The starting design was a 91-residue helical minibinder set against PCu(A)C, a copper chaperone from Oxalobacteraceae.

Target sequence: MSLRSVSLFFCALAISVSAHAHEYTVGALHIGHPHARATVPGQPSGGAFLSIENTGKDADKLISVSTPAAKSAEIHTMSMDGNVMKMREVGEIALAPAATVDMKPGNGYHIMLIGLTQPLKAGDKFPLTLTFQKAGKIEVSVSVTDMSGKSPEAMHQH

Starting binder: QIQPFVRQFRRIIRRGLRYARQIIRRVRRRGLSPREERREIRRELRRLGRDVIELIRELMQDLMWYLSPEEKGPQINPKEFIKYMTILAKQ

Computed backbone of the complex, before any changes:
């Protein structure tokens, strides 16, 4: 009885450790799944996406981004203005305690890569430096995914 | 060239329609009452529709980056985008 209970406890701990693993950590911030969409020939800019979870009690901010993969990088948001989609630079992202910011293509925040130095090809990786107001700097490796990588079938099955 | 975007649009639509047919077949095999069958098909197709719309929005964002993002670039009307891409995808 007690031996079975201890065994289940250790299994639960192992599962919990695996479930909390993030690709990158800086201070209390957990950064997950940095990725970018592949570009077509002649495309001058692209986008990168990631998640940021603030597990701390103090607020923080993402205040800048940079990469050698582009002439510059900016924090942008995509929104509807009347009947049209528009992009707008926002400059920073507030990270309240216990909040998660999840960047997704097509709506909301993204990291805009302006003046790409080379096309982004599926399977490529490039460095991206994130600067947080409190936590400081961290470099993450951004994985480039195929522009056609998600299908309705694949999304629905998950 | 916009041809890669047209090809991707066509792929999204074609696979979406194929999966919708699979959903209908799957639900019909469950032996539900006619009322329950219609309800489940509607629920699953609505979820699929949201997923397709999300993929189309991602493609629109890719096109905006292609067209010149350093200016507050071209504004895209989603309804016009879908209309034009549908026309081009059938050529």
């Amino acid at each position: 009885m007690s031996l079975r209970s201890v065994s289940l406890f250790f299994c639960a701990l192992a599962i919990s450790v695996s479930a909390h693993a993030h690709e990158y950590t800086v201070g209390a911030l957990h950064i997950g799944h940095p990725h970018a969409r592949a570009t077509v020939p002649g495309q001058p800019s692209g986008g990168a996406f990631l998640s940021i979870e603030n597990t701390g009690k103090d607020a923080d901010k993402l205040i800048s981004v940079s990469t050698p993969a582009a002439k510059s990088a900016e924090i942008h948001t995509m929104s509807m203005d009347g009947n049209v989609m528009k992009m707008r630079e926002v400059g920073e992202i507030a990270l309240a305690p216990a909040a998660t910011v999840d960047m997704k293509p097509g709506n909301g925040y993204h990291i805009m890569l302006i003046g790409l130095t080379q096309p982004l090809k599926a399977g490529d990786k490039f460095p991206l430096t994130l600067t947080f107001q409190k936590a400081g700097k961290i470099e993450v490796s951004v994985s480039v995914t195929d522009m056609s990588g998600k299908s309705p079938e694949a999304m629905h099955q998950h | 060239q916009i041809q890669p975007f047209v090809r991707q649009f066509r792929r999204i639509i074609r696979r979406g329609l194929r999966y919708a047919r699979q959903i209908i077949r799957r639900v019909r095999r469950r032996g539900l009452s006619p009322r329950e069958e219609r309800r489940e098909i509607r629920r699953e197709l609505r979820r699929l529709g949201r997923d397709v719309i999300e993929l189309i929005r991602e493609l629109m964002q890719d096109l905006m980056w292609y067209l010149s993002p350093e200016e507050k670039g071209p504004q895209i009307n989603p309804k016009e985008f879908i209309k034009y891409m549908t026309i081009l995808a059938k050529q």

Structures and outcomes alike were computer predictions, and nothing was measured.

The binder's second helix made most of the interface. Its Leu55 lay against target Pro152 and Met155, its Glu58 and Asp62 paired with target Arg37, and its Trp65 covered a strand surface around target Gly46, Gly47 and Phe49. The first helix reached target Val40, Met147 and the helix bearing His156, while the loop after the second helix ran alongside the target's Val84 to Lys86 strand. This design was the first template, the running best on which each variant was built.

Y19H/E58W/D62N/N77H was strongly disfavored by the calculation. The model could not place the variant reliably, so only the old contacts offered clues. Binder Glu58 and Asp62 had both formed salt bridges with target Arg37, and neither tryptophan nor asparagine carries a charge to replace them. That was a plausible cause, although binder Tyr19, which had leaned on target Glu153 and His156, changed too.

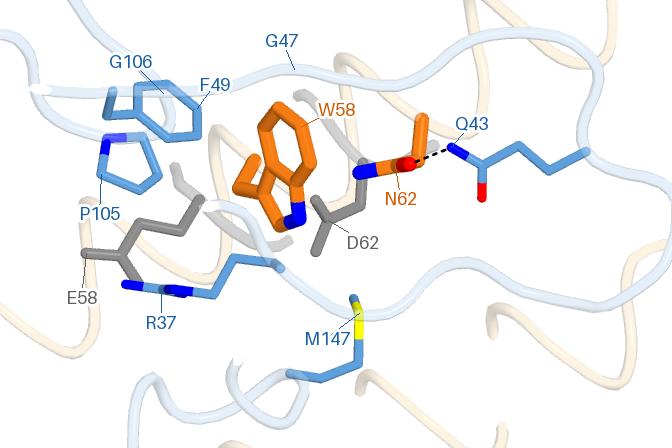
E58W and D62N near target Arg37, Pro105 and Met147, with old side chains in gray, new ones in orange and target residues in blue. Throughout, dashed lines are the polar contacts of just the one model drawn; the text counts only contacts that most of the models share.

For Y19T/Q61N/I76F/P78H, the predicted effect was large and negative. Again no dependable pose emerged. Binder Gln61 had hydrogen-bonded to target His110 and the Gly106 backbone, and the shorter asparagine may have fallen short of them. The changes to binder Tyr19, or to Ile76 and Pro78 beside target Met85 and Met80, could equally have been responsible.

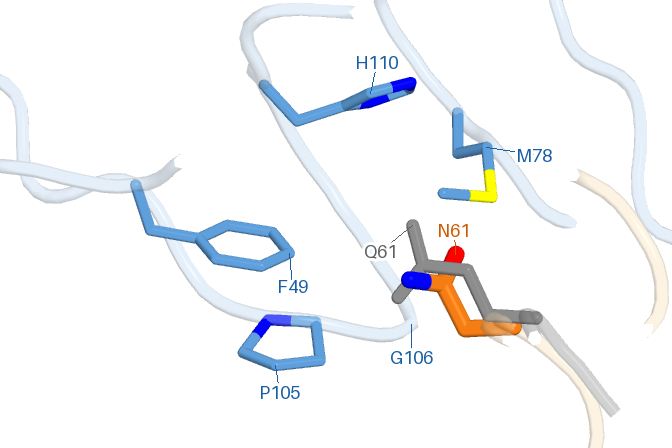
Q61N with target Met78, Pro105, Gly106 and His110.

E58Q/N77L was less likely to bind, by the model, and its placement was uncertain. Binder Asn77 had only grazed target Asn83 and Val84, so suspicion fell on Glu58. Glutamine keeps the shape of glutamate but drops the charge that paired with target Arg37. The two mutations were not tested separately.

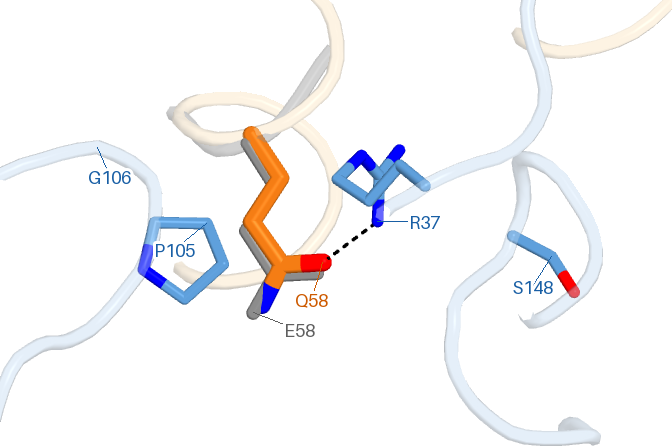
E58Q with target Arg37, Pro105, Gly106 and Ser148.

Q22E/R47K left the prediction essentially unchanged. Binder residue 22 went from brushing target Glu153 to having no consistent partner. Lysine at binder position 47 rested against target His156 as arginine had, suggesting that either long, basic side chain would serve.

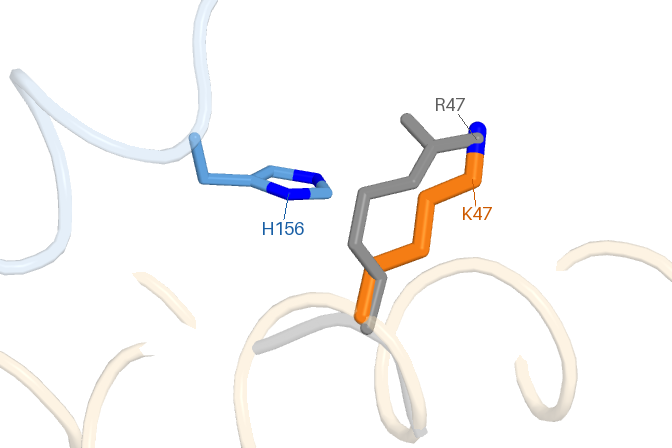
R47K beside target His156.

The calculation was indifferent to I76L. This binder loop residue held target Met85 through a hydrogen bond between backbones, which leucine made just as isoleucine had. Elsewhere, binder Phe5 lost touch with target Met147 at no evident cost.

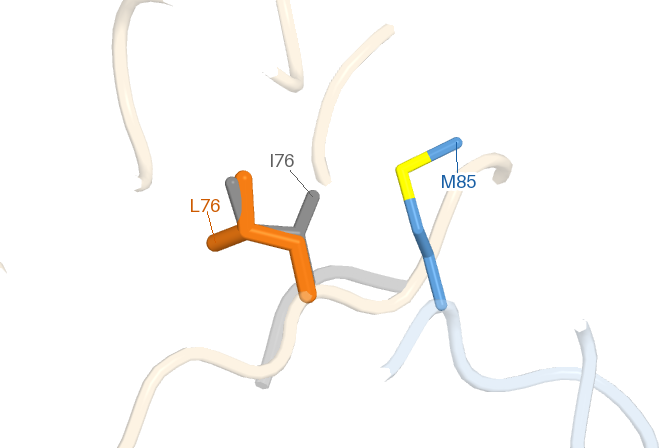
I76L beside target Met85.

E70I was expected neither to help nor to hurt. Binder Glu70 had touched target Ile114, whereas isoleucine found no lasting contact. Hydrogen bonds appeared from binder Trp65 to target His110 and from binder Ser68 to target Ser45, but the template stayed as it was.

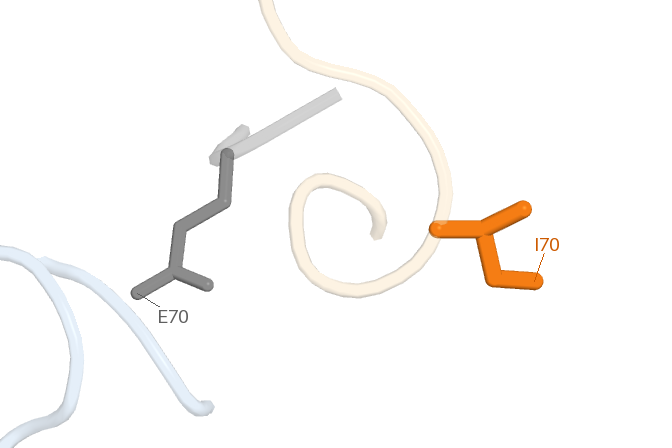
E70I, with the old binder laid onto the new pose and no target residue near enough to draw.

By the model, Y19S/D51N/E58D/L59H was far less likely to bind. No trustworthy complex was available to inspect. Aspartate kept the charge at binder position 58 but shortened its reach toward target Arg37. Serine removed the ring of binder Tyr19, while binder Asp51 and Leu59 changed next to target Met155 and Met147, respectively. The damage could not be assigned to any one of them.

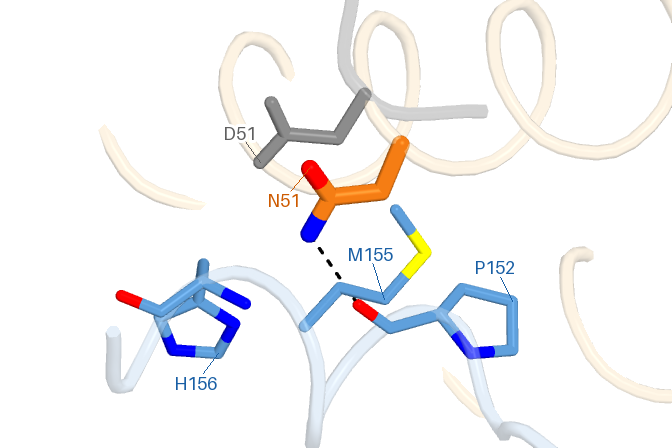
D51N with target Pro152, Met155 and His156.

G16S/R47K had no appreciable predicted effect. Serine at binder position 16 made fuller contact with target Pro152 than glycine had, and binder Lys47 again lay against target His156. Binder Met64 meanwhile slipped away from target Lys86. There seemed to be room for a small side chain at 16, but little reward for it.

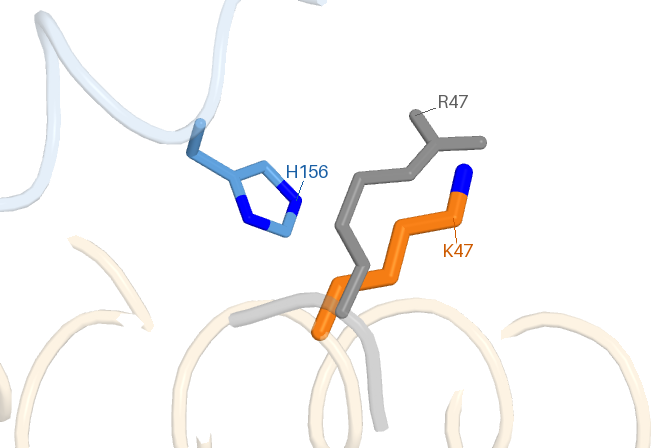
R47K and the neighboring target His156.

P4L/L55I/E58Q/N77G was expected to hurt badly. The model settled on no convincing arrangement. Besides neutralizing binder Glu58, the variant altered Leu55, which had nestled against target Lys150, Ser151, Pro152 and Met155. Isoleucine branches closer to the backbone and may have fitted that surface poorly. Binder Pro4, which had touched target Val40, was also replaced.

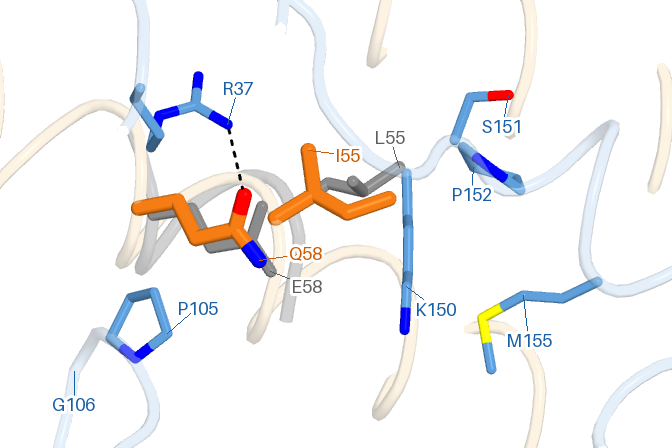
L55I and E58Q with target Arg37, Pro105, Lys150, Pro152 and Met155.

W65F was favored by the calculation and became the template. Phenylalanine kept the binder's contacts with target Ser45, Gly46, Gly47, Met87 and His110, and exchanged Phe49 for Met112. Binder Gln61 took up the contact with target Phe49. Glycines leave a strand's backbone exposed for a flat ring to lie on, and the smaller ring apparently suited the space better. As a lone mutation, it could be credited with the gain.

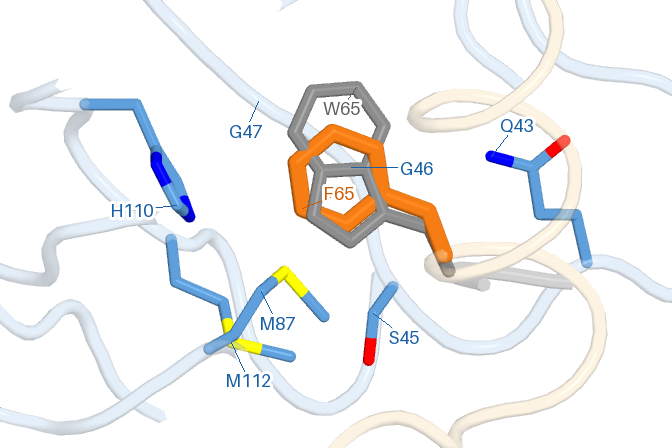
W65F with target Ser45, Gly46, Gly47, Met87, His110 and Met112.

The predicted effect of P69G/Q75E was positive, and both mutations were carried forward. Binder Glu75 kept the glutamine's contacts with target Val84 and Lys86 and added a salt bridge to that lysine. Binder residue 69 scarcely met the target before or after, but glycine may have let the end of the helix relax, as a hydrogen bond appeared between binder Ser68 and target Ser45. Either mutation could have contributed.

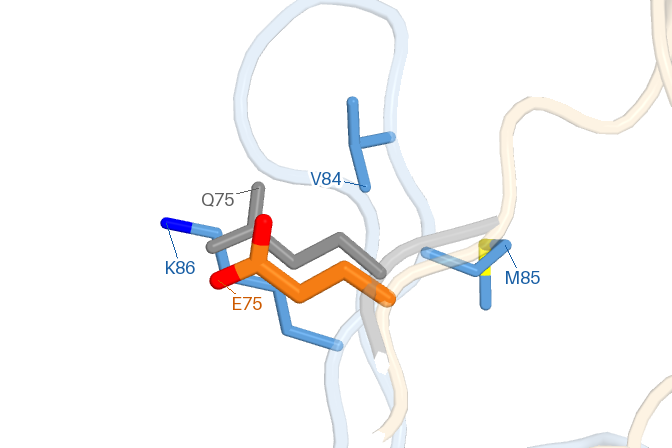
Q75E with target Val84, Met85 and Lys86.

The calculation went heavily against R15N/M64Q. Binder residue 15 still touched target Pro152, so position 64 was the likelier cause. The binder's methionine had lain among target Met78, Met85, Lys86 and Met87, a largely greasy patch. Glutamine retained contact with Met87 and hydrogen-bonded to the Met85 backbone, apparently a poor trade for the nonpolar packing. The bond from binder Ser68 to target Ser45 also disappeared.

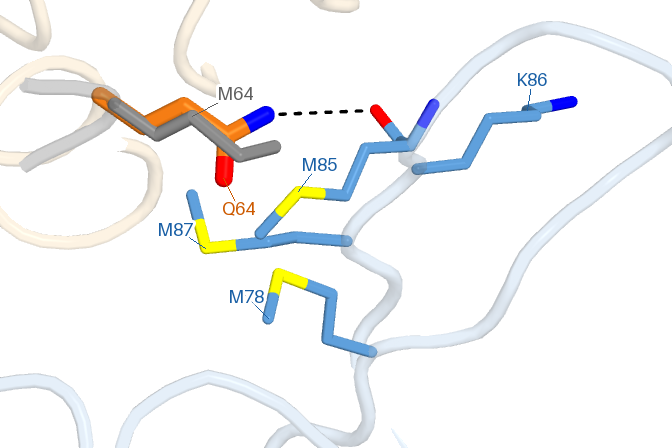
M64Q with target Met78, Met85, Lys86 and Met87.

F5V/N77H made binding much less likely, by the model. Binder Phe5 had spanned target Val40 and Met147, and valine held on to neither. Binder His77 settled against target Val84, and binder Arg47 gained a hydrogen bond to the backbone of target His156. Those additions probably could not make up for the missing ring, though a penalty from the histidine was not excluded.

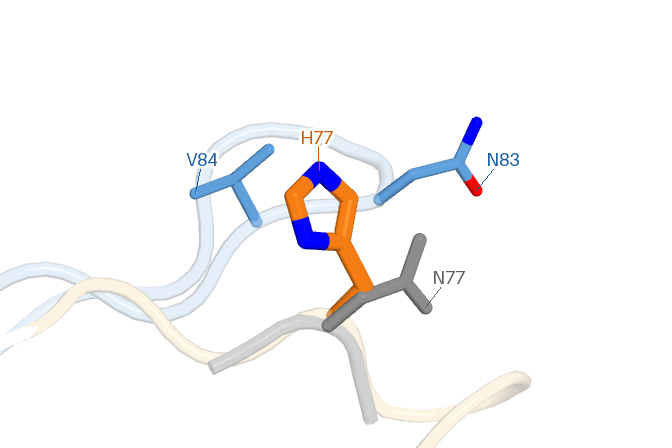
N77H with target Asn83 and Val84.

R57K was about neutral in the calculation and was not kept. The binder's lysine lay against target Gly106 as arginine had, with the same charge. The hydrogen bond between binder Ser68 and target Ser45 was lost here too, suggesting that it counted for little by itself.

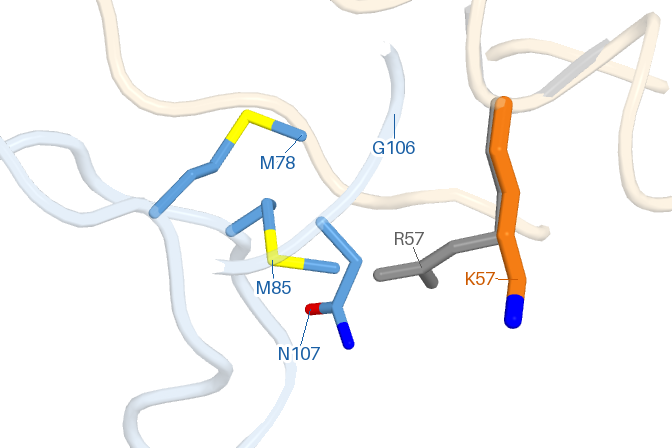
R57K with target Met78, Met85, Gly106 and Asn107.

R18N/M64S was expected to hurt. Serine at binder position 64 barely reached target Met87 and abandoned the rest of the methionine patch, again pointing to a need for nonpolar bulk there. Binder residue 18 lost its faint contact with target Glu153, which formed a salt bridge with binder Arg15 instead. That new pairing may have softened the loss, but the contacts did not settle why this variant fared less badly than R15N/M64Q.

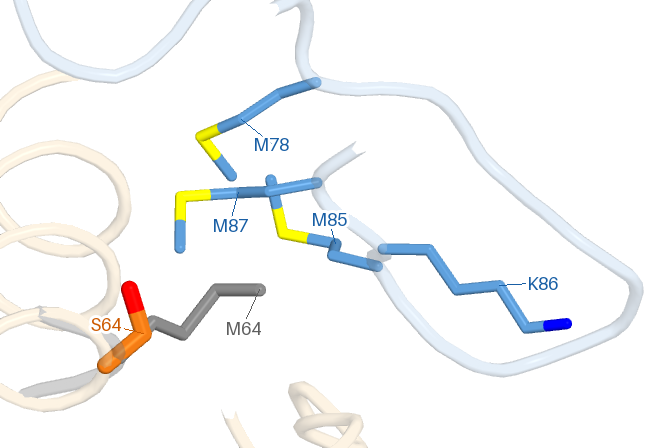
M64S with target Met78, Met85, Lys86 and Met87.

R15A/Q61T/E70Y/P78M had a positive predicted effect and became the template. Binder Tyr70 lay against target Pro44 and hydrogen-bonded to the Gly42 backbone, where glutamate had by then no stable partner. Binder Met78 kept the contact with target Met80 and made a backbone hydrogen bond to target Asn83, perhaps because it has the amide hydrogen that proline lacks. Binder Thr61 gave up target Phe49, Met78 and His110 but kept the bond to Gly106 and touched Pro105, while binder Ala15 still met target Pro152.

Elsewhere, binder Phe65 traded target Met87 for Phe49, and binder Leu59 and Lys79 gained contacts with target Met147 and Asn83, respectively. The salt bridge from binder Glu75 and the hydrogen bond from Ser68 were lost. The new backbone bonds offered a reasonable explanation for the gain, but no mutation was isolated.

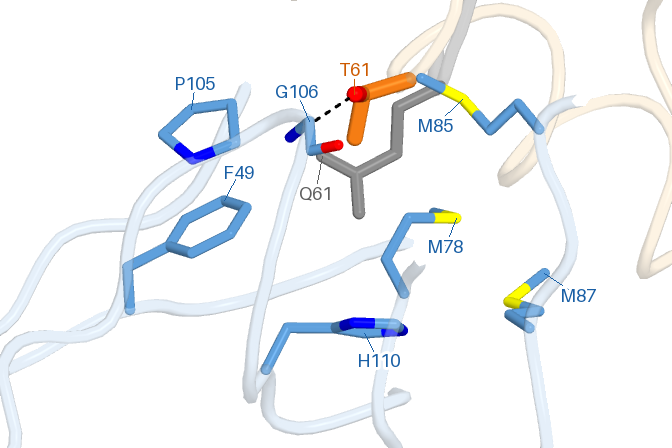
Q61T with target Phe49, Met78, Pro105, Gly106 and His110.

That variant was the best overall, carrying R15A/Q61T/W65F/P69G/E70Y/Q75E/P78M. Its interface was modelled with confidence, and it was predicted to be far more likely to bind than the starting design.

Final binder: QIQPFVRQFRRIIRAGLRYARQIIRRVRRRGLSPREERREIRRELRRLGRDVIELIRELMTDLMFYLSGYEKGPEINMKEFIKYMTILAKQ

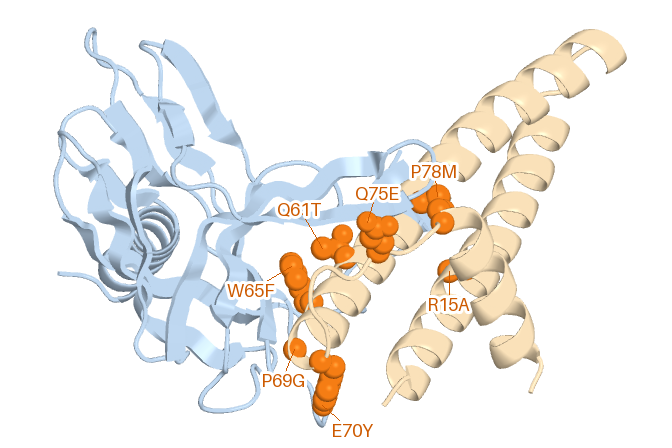
The final complex, with the target in pale blue, the binder in pale orange and side chains that differ from the start as orange spheres.

For this target, the predictions favored a nonpolar core flanked by acids. The clearest preference was phenylalanine over tryptophan at binder position 65, lying across target Gly46 and Gly47. The best design also kept binder Met64 in the target's methionine patch, Phe5 across target Val40 and Met147, and Leu55 and Tyr19 against the target helix from Pro152 to His156. Its Asp62 paired with target Arg37, and its Glu58 ended up paired with target Lys150. At the edges, the favored design bonded to the target's backbone through Thr61, Tyr70, Ile76 and Met78, while conservative swaps at binder positions 47, 57 and 76 made little difference.

The predictions argued against a polar residue at binder position 64, a small one at 5, and replacing Tyr19 or Glu58. Those warnings all came from combined mutations, so they were less secure than the preference at 65. Every variant that altered binder Asn77 also fared worse, though each carried another plausible culprit.